# Designing a nanobody against nicotinamide-nucleotide adenylyltransferase

The target was nicotinamide-nucleotide adenylyltransferase, an enzyme of NAD biosynthesis. The sequence used may cover only one domain of it.

Target sequence: MEDKFGQEPSNLIKVVLFGPESTGKTTLSQQLARHYNTVWVPEYAREYLQDKWNNERKTCEPQDLLPIAEGQIRLENELTKKATDLLICDTDLLETKVYSEAYYIGYCDPVLEKYALKNTYDLYFLTYIDTPWEADDLRDKPDERKKMFAYFHDTLKKYNRNFVILKGDKKTRLKTAVEHINKLLEQ

Starting nanobody: QVQLVESGGGSVQAGGSLRLSCAASGSSIDLYAMAWFRQAPGKGREGVAVLFVKTYYADAVKGRFTISQDNAKNTLYLQMNSLKPEDTAMYYCAAYNVARFRYENFGEDNVAYWGQGTQVTVSS

Folding the sequences together gives this model.
Amino acid sequence: MEDKFGQEPSNLIKVVLFGPESTGKTTLSQQLARHYNTVWVPEYAREYLQDKWNNERKTCEPQDLLPIAEGQIRLENELTKKATDLLICDTDLLETKVYSEAYYIGYCDPVLEKYALKNTYDLYFLTYIDTPWEADDLRDKPDERKKMFAYFHDTLKKYNRNFVILKGDKKTRLKTAVEHINKLLEQ
Amino acid sequence: QVQLVESGGGSVQAGGSLRLSCAASGSSIDLYAMAWFRQAPGKGREGVAVLFVKTYYADAVKGRFTISQDNAKNTLYLQMNSLKPEDTAMYYCAAYNVARFRYENFGEDNVAYWGQGTQVTVSS
Repeated sequence: MEDKFGQEPSNLIKVVLFGPESTGKTTLSQQLARHYNTVWVPEYAREYLQDKWNNERKTCEPQDLLPIAEGQIRLENELTKKATDLLICDTDLLETKVYSEAYYIGYCDPVLEKYALKNTYDLYFLTYIDTPWEADDLRDKPDERKKMFAYFHDTLKKYNRNFVILKGDKKTRLKTAVEHINKLLEQ
Repeated sequence: QVQLVESGGGSVQAGGSLRLSCAASGSSIDLYAMAWFRQAPGKGREGVAVLFVKTYYADAVKGRFTISQDNAKNTLYLQMNSLKPEDTAMYYCAAYNVARFRYENFGEDNVAYWGQGTQVTVSS
């Protein structure tokens, strides 16, 4: 049961795109995978929650987060086998832990928390909130992005994760990410 | 450093409503997790509501009180409906450093800035 939330052993360099929604994580993940001719792990939560909405007309609930975490790691482990030298991850279980705590008044499933902290990556790219806010019926409070960024940033510091904050336009963020990944690959 | 000034307190009959305001100056309230506390006579100061990513309400006020903020006016609000005599207290606006706030830390010890309070009196 719990083994399905853990990373399979690997010699890859793994980097994570980490941060609030609508900060360009998926776009940058795709750009990096193309730049390095490797694969990227999509954010499983997006597909899971869209299917839930389509089938049940419900949004995310606390009990969804463990299945989401399972799917995320399953995808990461599958794509670990297809990558060479480098795997680009669009979020990880630490992202899911932060959302659980922020959205469910501090609650996080103990299994999710265990593996969010146990699973390791070489570098996190924390995406800053200087991208345009897009209002919708479900997210009409731009100040939530500021609070979520602060939460993500503090979490990386609290658990001693190696990270870099990405700011600026898409070209600048890509350039910065490439510079840091190149340093990791040269080791 | 932010200065917080509450207003909107007063006397009301049980079942009535009041809306408290907390005007902030010196810094933007979106840099903080904003909260309301209250202190009844002879009692400690207790958390009422906090607006972080989601809102949290003390059990005693859940369903009756609504916390909100208007960043353009730099103002925090507490809408209090279905008021009871037990809600009689001095109500305080509070600000937490948003980077370090967690729901488990919702209590007076971690508050960075306090207002002076506004009195709410609910008569039966």

The site was mostly helical. On the target, A102, Y103 and the loop residue I105 offered a largely nonpolar patch, while the stretch from D143 to K158 mixed charged side chains with M148 and Y151. The nanobody met this surface mainly through its binding loops, CDR1, CDR2 and CDR3. Numbering runs sequentially along each chain and follows no antibody scheme.

All structures and binding effects described here were predicted by computation, and none is an experimental observation. Each design was made from, and compared with, the best sequence so far, called the baseline.

## 1. R102Q

The CDR3 swap R102Q made predicted binding far weaker. Binder R102 had rested against target Y151 and formed a salt bridge with target D154, whereas the glutamine variant could not be placed reliably. Glutamine is shorter and neutral, so the loss of charge, reach or both was the likely cause. The starting nanobody remained the baseline.

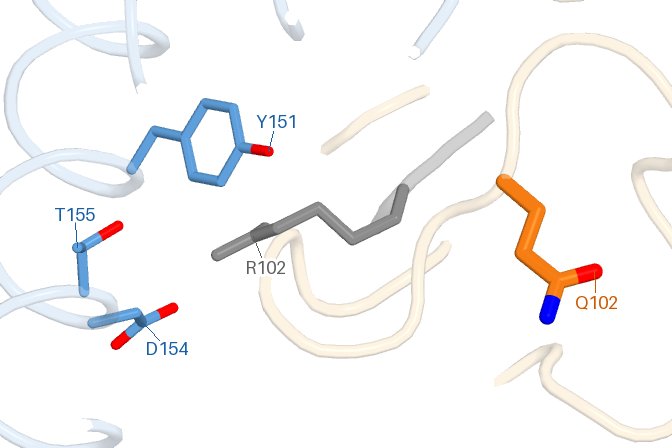
R102Q, with the old side chain in gray, the new one in orange and target Y151, D154 and T155 in blue. These views use one predicted model apiece and draw its polar contacts as dashes; the discussion ignores those that don't recur across predictions.

## 2. D30V, L51F and Y103P

Together, D30V, L51F and Y103P were expected to reduce affinity sharply. Binder D30 in CDR1 had paired with target K146, and binder L51 in CDR2 had made a backbone hydrogen bond to target K147. In CDR3, binder Y103 had lain against target A102 and I105, hydrogen bonding to the backbone of A102. No dependable complex emerged, and the loss could not be assigned to one swap.

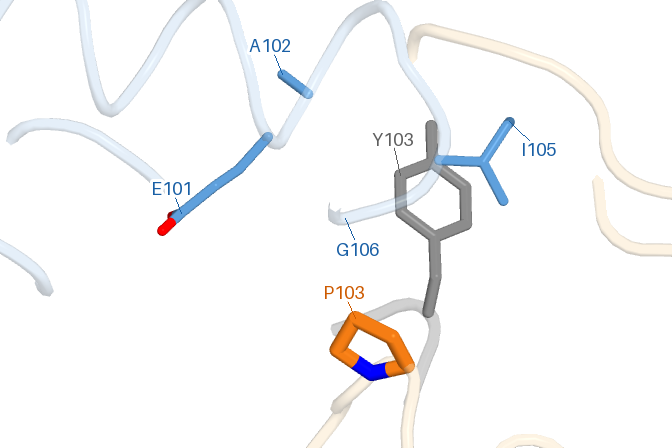
Y103P, overlaid on the baseline pose, near target A102 and I105.

## 3. D30N, K54R and R102S

With D30N, K54R and R102S, predicted binding was much weaker. The swaps removed the charges that had paired with target K146 and D154, and enlarged binder K54, a CDR2 residue lying against the target's Y103. The new contacts were uncertain. Losing R102 was a plausible cause given design 1, although the other swaps may have contributed.

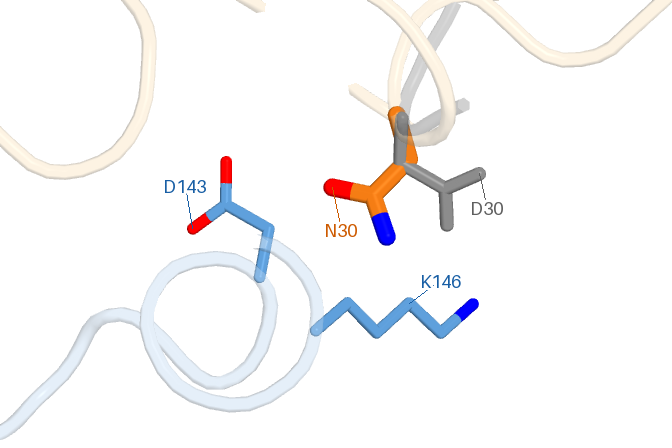
D30N, superimposed on the baseline pose, beside target D143 and K146.

## 4. K54N, V98P and A112D

Combining K54N, V98P and A112D weakened predicted binding greatly. Binder K54 had contacted target Y103, and V98 in CDR3 had leaned on target K147, while binder A112 had no consistent partner. The variant's position was unresolved. Asparagine might have been too short, or proline might have distorted CDR3, but neither swap was tested alone.

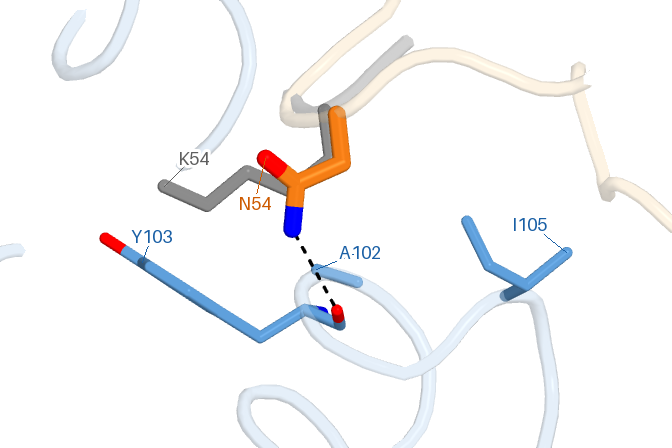
K54N with target A102, Y103 and I105.

## 5. Y103A

On its own, Y103A was expected to reduce affinity severely. Alanine lacked both the ring that had covered target A102 and I105 and a hydroxyl able to bond to the target backbone. The model found no convincing arrangement for the variant, which suggested that this binder tyrosine was an anchor.

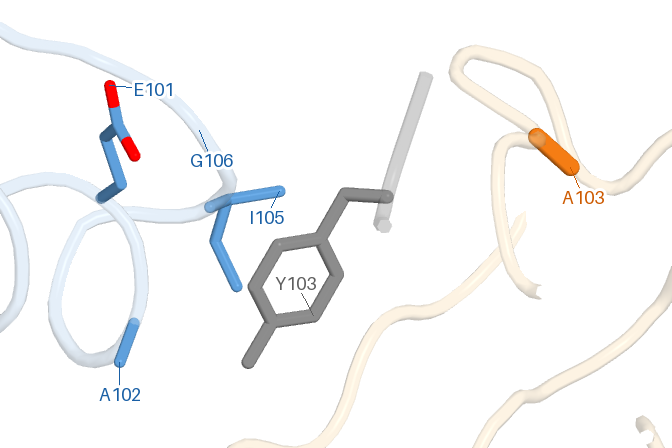
Y103A, laid onto the baseline pose, with target E101, A102, I105 and G106.

## 6. Y32I, L51Q and V98Y

The swaps Y32I, L51Q and V98Y gave far weaker predicted binding. All lay around target K147, which binder Y32 had grazed, L51 had engaged through a backbone hydrogen bond, and V98 had pressed against. A tyrosine in place of the small valine may have crowded this spot, but without a trustworthy structure the swaps' effects could not be told apart.

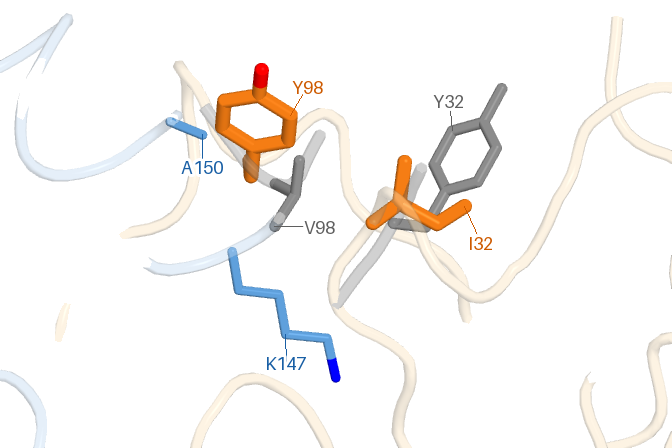
V98Y and Y32I, overlaid on the baseline pose, near target K147 and A150.

## 7. K54Q, R102W and Y103V

A design carrying K54Q, R102W and Y103V was expected to reduce affinity greatly, and it had no clear binding mode. Tryptophan could in principle stack on target Y151, but could not replace the salt bridge to target D154. Valine offered target A102 and I105 less surface than tyrosine. The effect of glutamine beside target Y103 remained unknown.

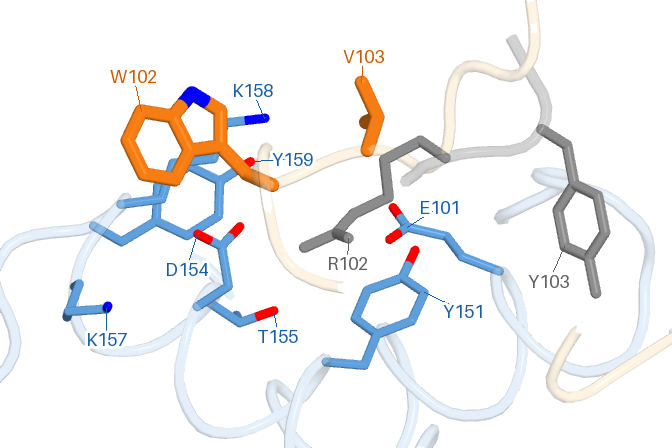
R102W and Y103V, placed on the baseline pose, with target E101, Y151, D154 and K158.

## 8. D30N, L51V and Y56N

After D30N, L51V and Y56N, predicted binding was far weaker, even with CDR3 intact. The binder lost its charge opposite target K146, gained a branch near the backbone beside target K147, and traded the ring lying on target I105 for a small amide. A polar amide seemed a poor partner for isoleucine, though the modelled complex was too uncertain to confirm this.

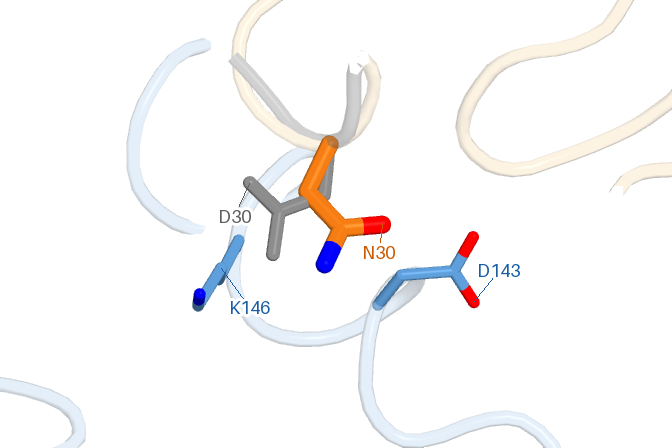
D30N, laid onto the baseline pose, facing target D143 and K146.

## 9. Y103H

The single swap Y103H left predicted binding much weaker. Histidine kept an aromatic ring, but a smaller and more polar one, and no reliable placement was found. It probably could not both cover target I105 and reach the backbone of target A102 as tyrosine had. Aromatic character alone appeared insufficient.

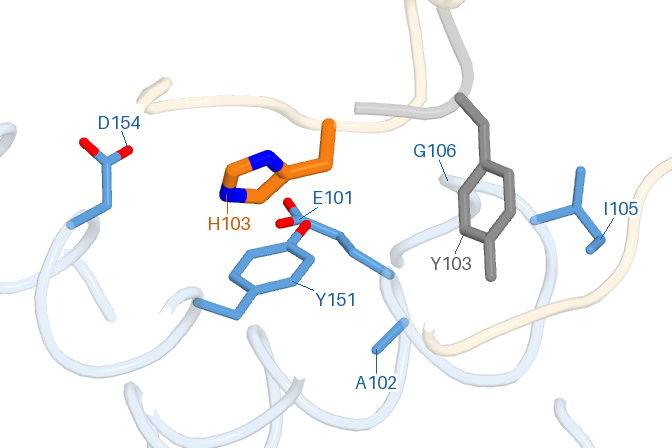
Y103H, superimposed on the baseline pose, among target A102, I105, Y151 and D154.

## 10. V98L, A99L and Y103L

The CDR3 swaps V98L, A99L and Y103L were expected to reduce affinity steeply. Binder V98 had contacted target K147, and binder A99 had only brushed target A150 and D154. The leucines' contacts could not be established. At position 103, leucine kept nonpolar bulk but lost the ring and hydroxyl, a possible cause alongside crowding by the other leucines.

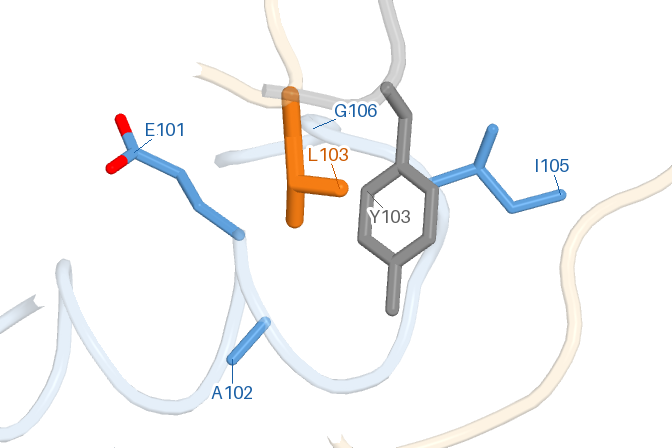
Y103L near target E101, A102, I105 and G106.

## 11. L51W, K54D and R102K

With L51W, K54D and R102K in place, predicted binding was far weaker. Lysine preserved the charge facing target D154 but lacked arginine's flat guanidinium group, which suits a ring such as target Y151. Added bulk near target K147, or a short acid beside target Y103, could equally have explained the poorly defined complex. The starting nanobody was still the baseline.

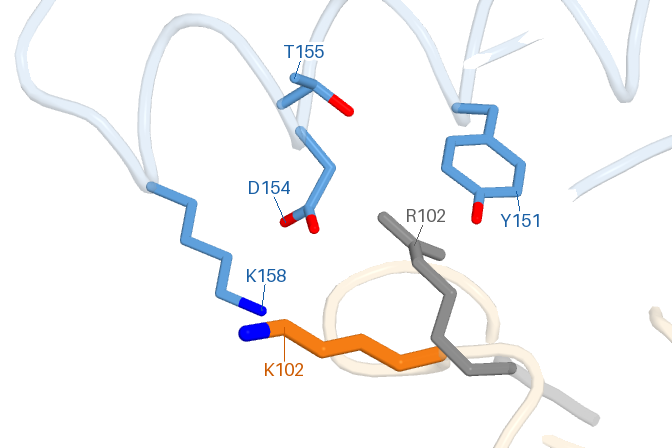
R102K, overlaid on the baseline pose, with target Y151, D154, T155 and K158.

## 12. A99E

The swap A99E was expected to enhance affinity, and this design became the baseline. Like the alanine, the glutamate only skimmed target A150 and D154, so its own contacts did not explain the gain. Elsewhere, binder V53 gained packing against target K147, and binder R102 gained a hydrogen bond to target T155. Binder D30 stopped packing against target K146 but kept its salt bridge. A small resettling of the interface may have been responsible.

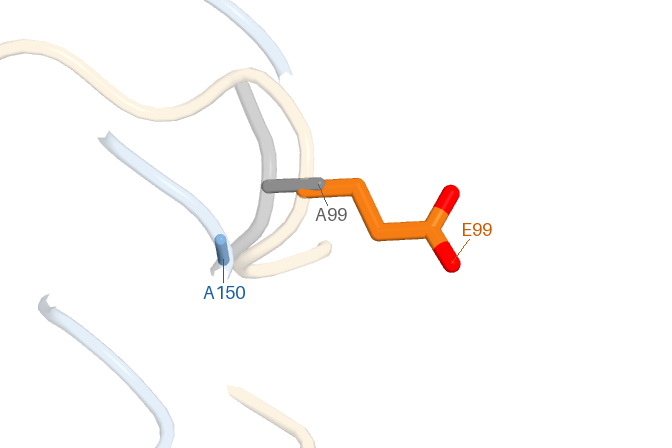
A99E beside target A150.

## 13. F52P

Introducing F52P into CDR2 made predicted binding far weaker than for the new baseline. Binder F52 had nestled against target K147 and Y151, with a backbone hydrogen bond to K147. Proline has no aromatic ring or backbone NH and restricts loop shape. Any of these changes could explain why the variant found no well-defined position.

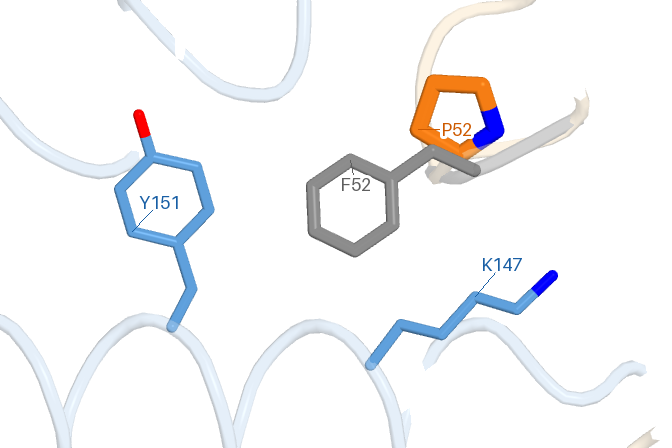
F52P, placed on the baseline pose, with target K147 and Y151.

## 14. L51I

Exchanging leucine for its isomer, L51I, was expected to reduce affinity sharply. In this baseline, binder L51 made only glancing contact with target K147, so direct contacts did not account for so large a loss. The variant could not be positioned with confidence. Isoleucine branches closer to the backbone and may have disturbed the shape of CDR2.

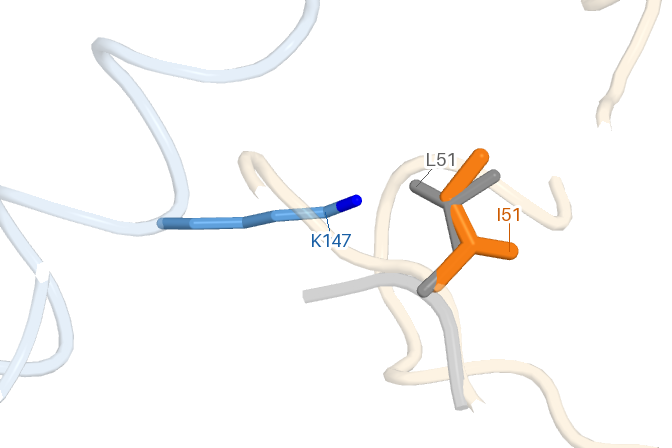
L51I, laid onto the baseline pose, next to target K147.

## 15. T55V, R102Y and Y103I

The combination of T55V, R102Y and Y103I produced much weaker predicted binding. Binder R102 had formed salt bridges with target E101 and D154 and hydrogen bonds with target Y151 and T155, a network that tyrosine was unlikely to reproduce. Isoleucine removed the hydroxyl near target A102, while binder T55 had hardly reached target I105. No credible complex resulted, and the CDR3 swaps were the likelier causes.

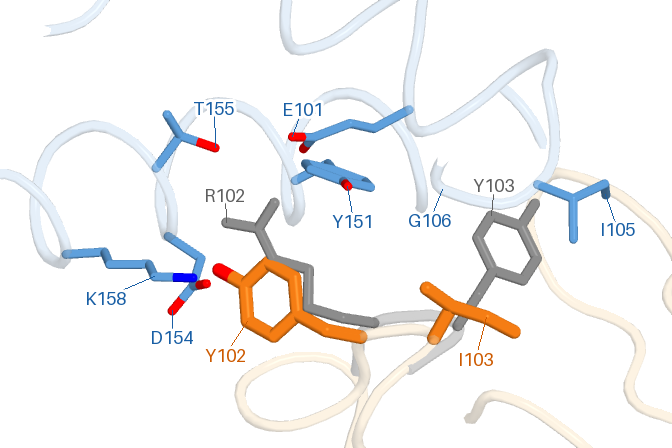
R102Y and Y103I, superimposed on the baseline pose, with target E101, I105, Y151 and D154.

## 16. D30S, Y56L and E99S

With D30S, Y56L and E99S, predicted binding was stronger, and all three were carried into the baseline. Binder D30 had paired with target K146 but also sat near the like charge of target D143. Serine touched both only lightly, so relief of repulsion may have offset the lost salt bridge.

Binder L56 preserved the nonpolar contact with target I105, and binder K54 now packed there too. Binder S99, like the glutamate, stayed at the margin of target A150 and D154. No single swap could be credited with the gain.

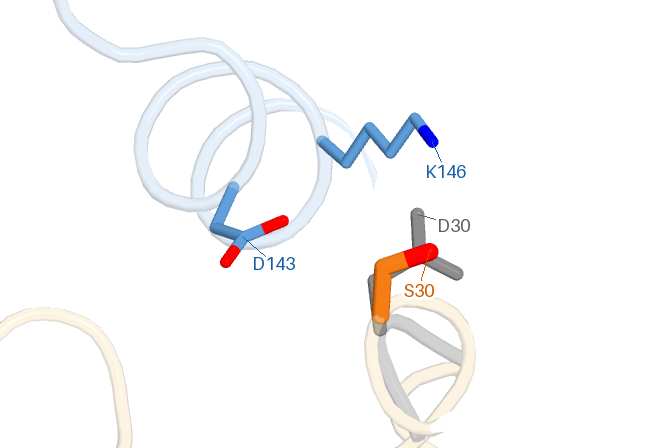
D30S with target D143 and K146.

## 17. V53Y, F101L and E104L

Making V53Y, F101L and E104L together was expected to reduce affinity greatly. Binder V53 had fitted among target A102, Y103, K147 and M148, where tyrosine may have been too large. E104L removed a salt bridge to target K158, whereas binder F101 had only grazed target Y151. The variant's placement was doubtful, its swaps were not separated, and the baseline stood.

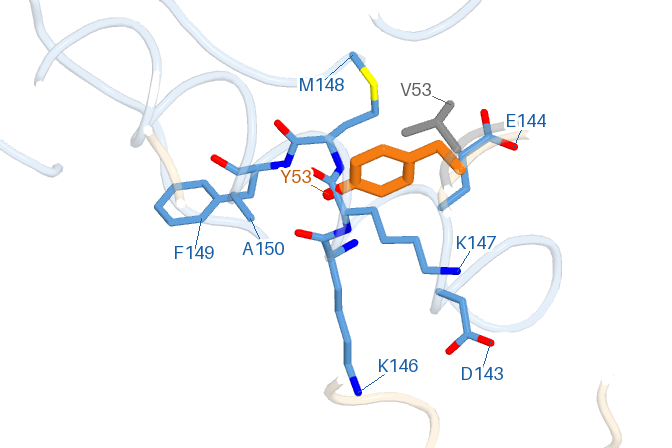
V53Y, overlaid on the baseline pose, near target E144, K147 and M148.

## What the predictions favored

Design 16 was the best overall, with far stronger predicted binding than the starting nanobody and a confidently modelled interface. It differed from the start by D30S, Y56L and A99S.

Final sequence: QVQLVESGGGSVQAGGSLRLSCAASGSSISLYAMAWFRQAPGKGREGVAVLFVKTLYADAVKGRFTISQDNAKNTLYLQMNSLKPEDTAMYYCAAYNVSRFRYENFGEDNVAYWGQGTQVTVSS

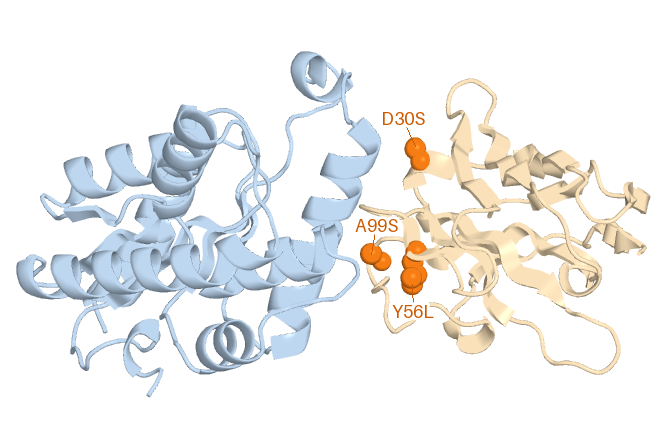
The final complex, with the target in pale blue, the binder in pale orange and the side chains that differ from the start as orange spheres.

In CDR3, the predictions favored arginine at binder position 102, engaging target E101, Y151, D154 and T155 despite the nearby positive charges of target K97 and K158. They also favored tyrosine at 103, covering target A102 and I105 and bonding to the backbone. In CDR2, they favored phenylalanine at 52, against target K147 and Y151, with leucine beside it at 51. Single swaps supported each of these choices.

Other preferences rested on modelled contacts or combined swaps and were less certain. Compact valines suited binder positions 53 and 98 around target K147, while binder K54 and L56 covered target I105. Binder E104 paired with target K158, and the framework residues Q69 and N71 hydrogen bonded to target D143.

The room for change lay at binder positions 30, 56 and 99, where the best design had serine, leucine and serine. The predictions argued against replacing binder R102 or Y103, putting proline in the contact loops, or adding bulk around target K147. At binder position 51, they disfavored even a change in branching.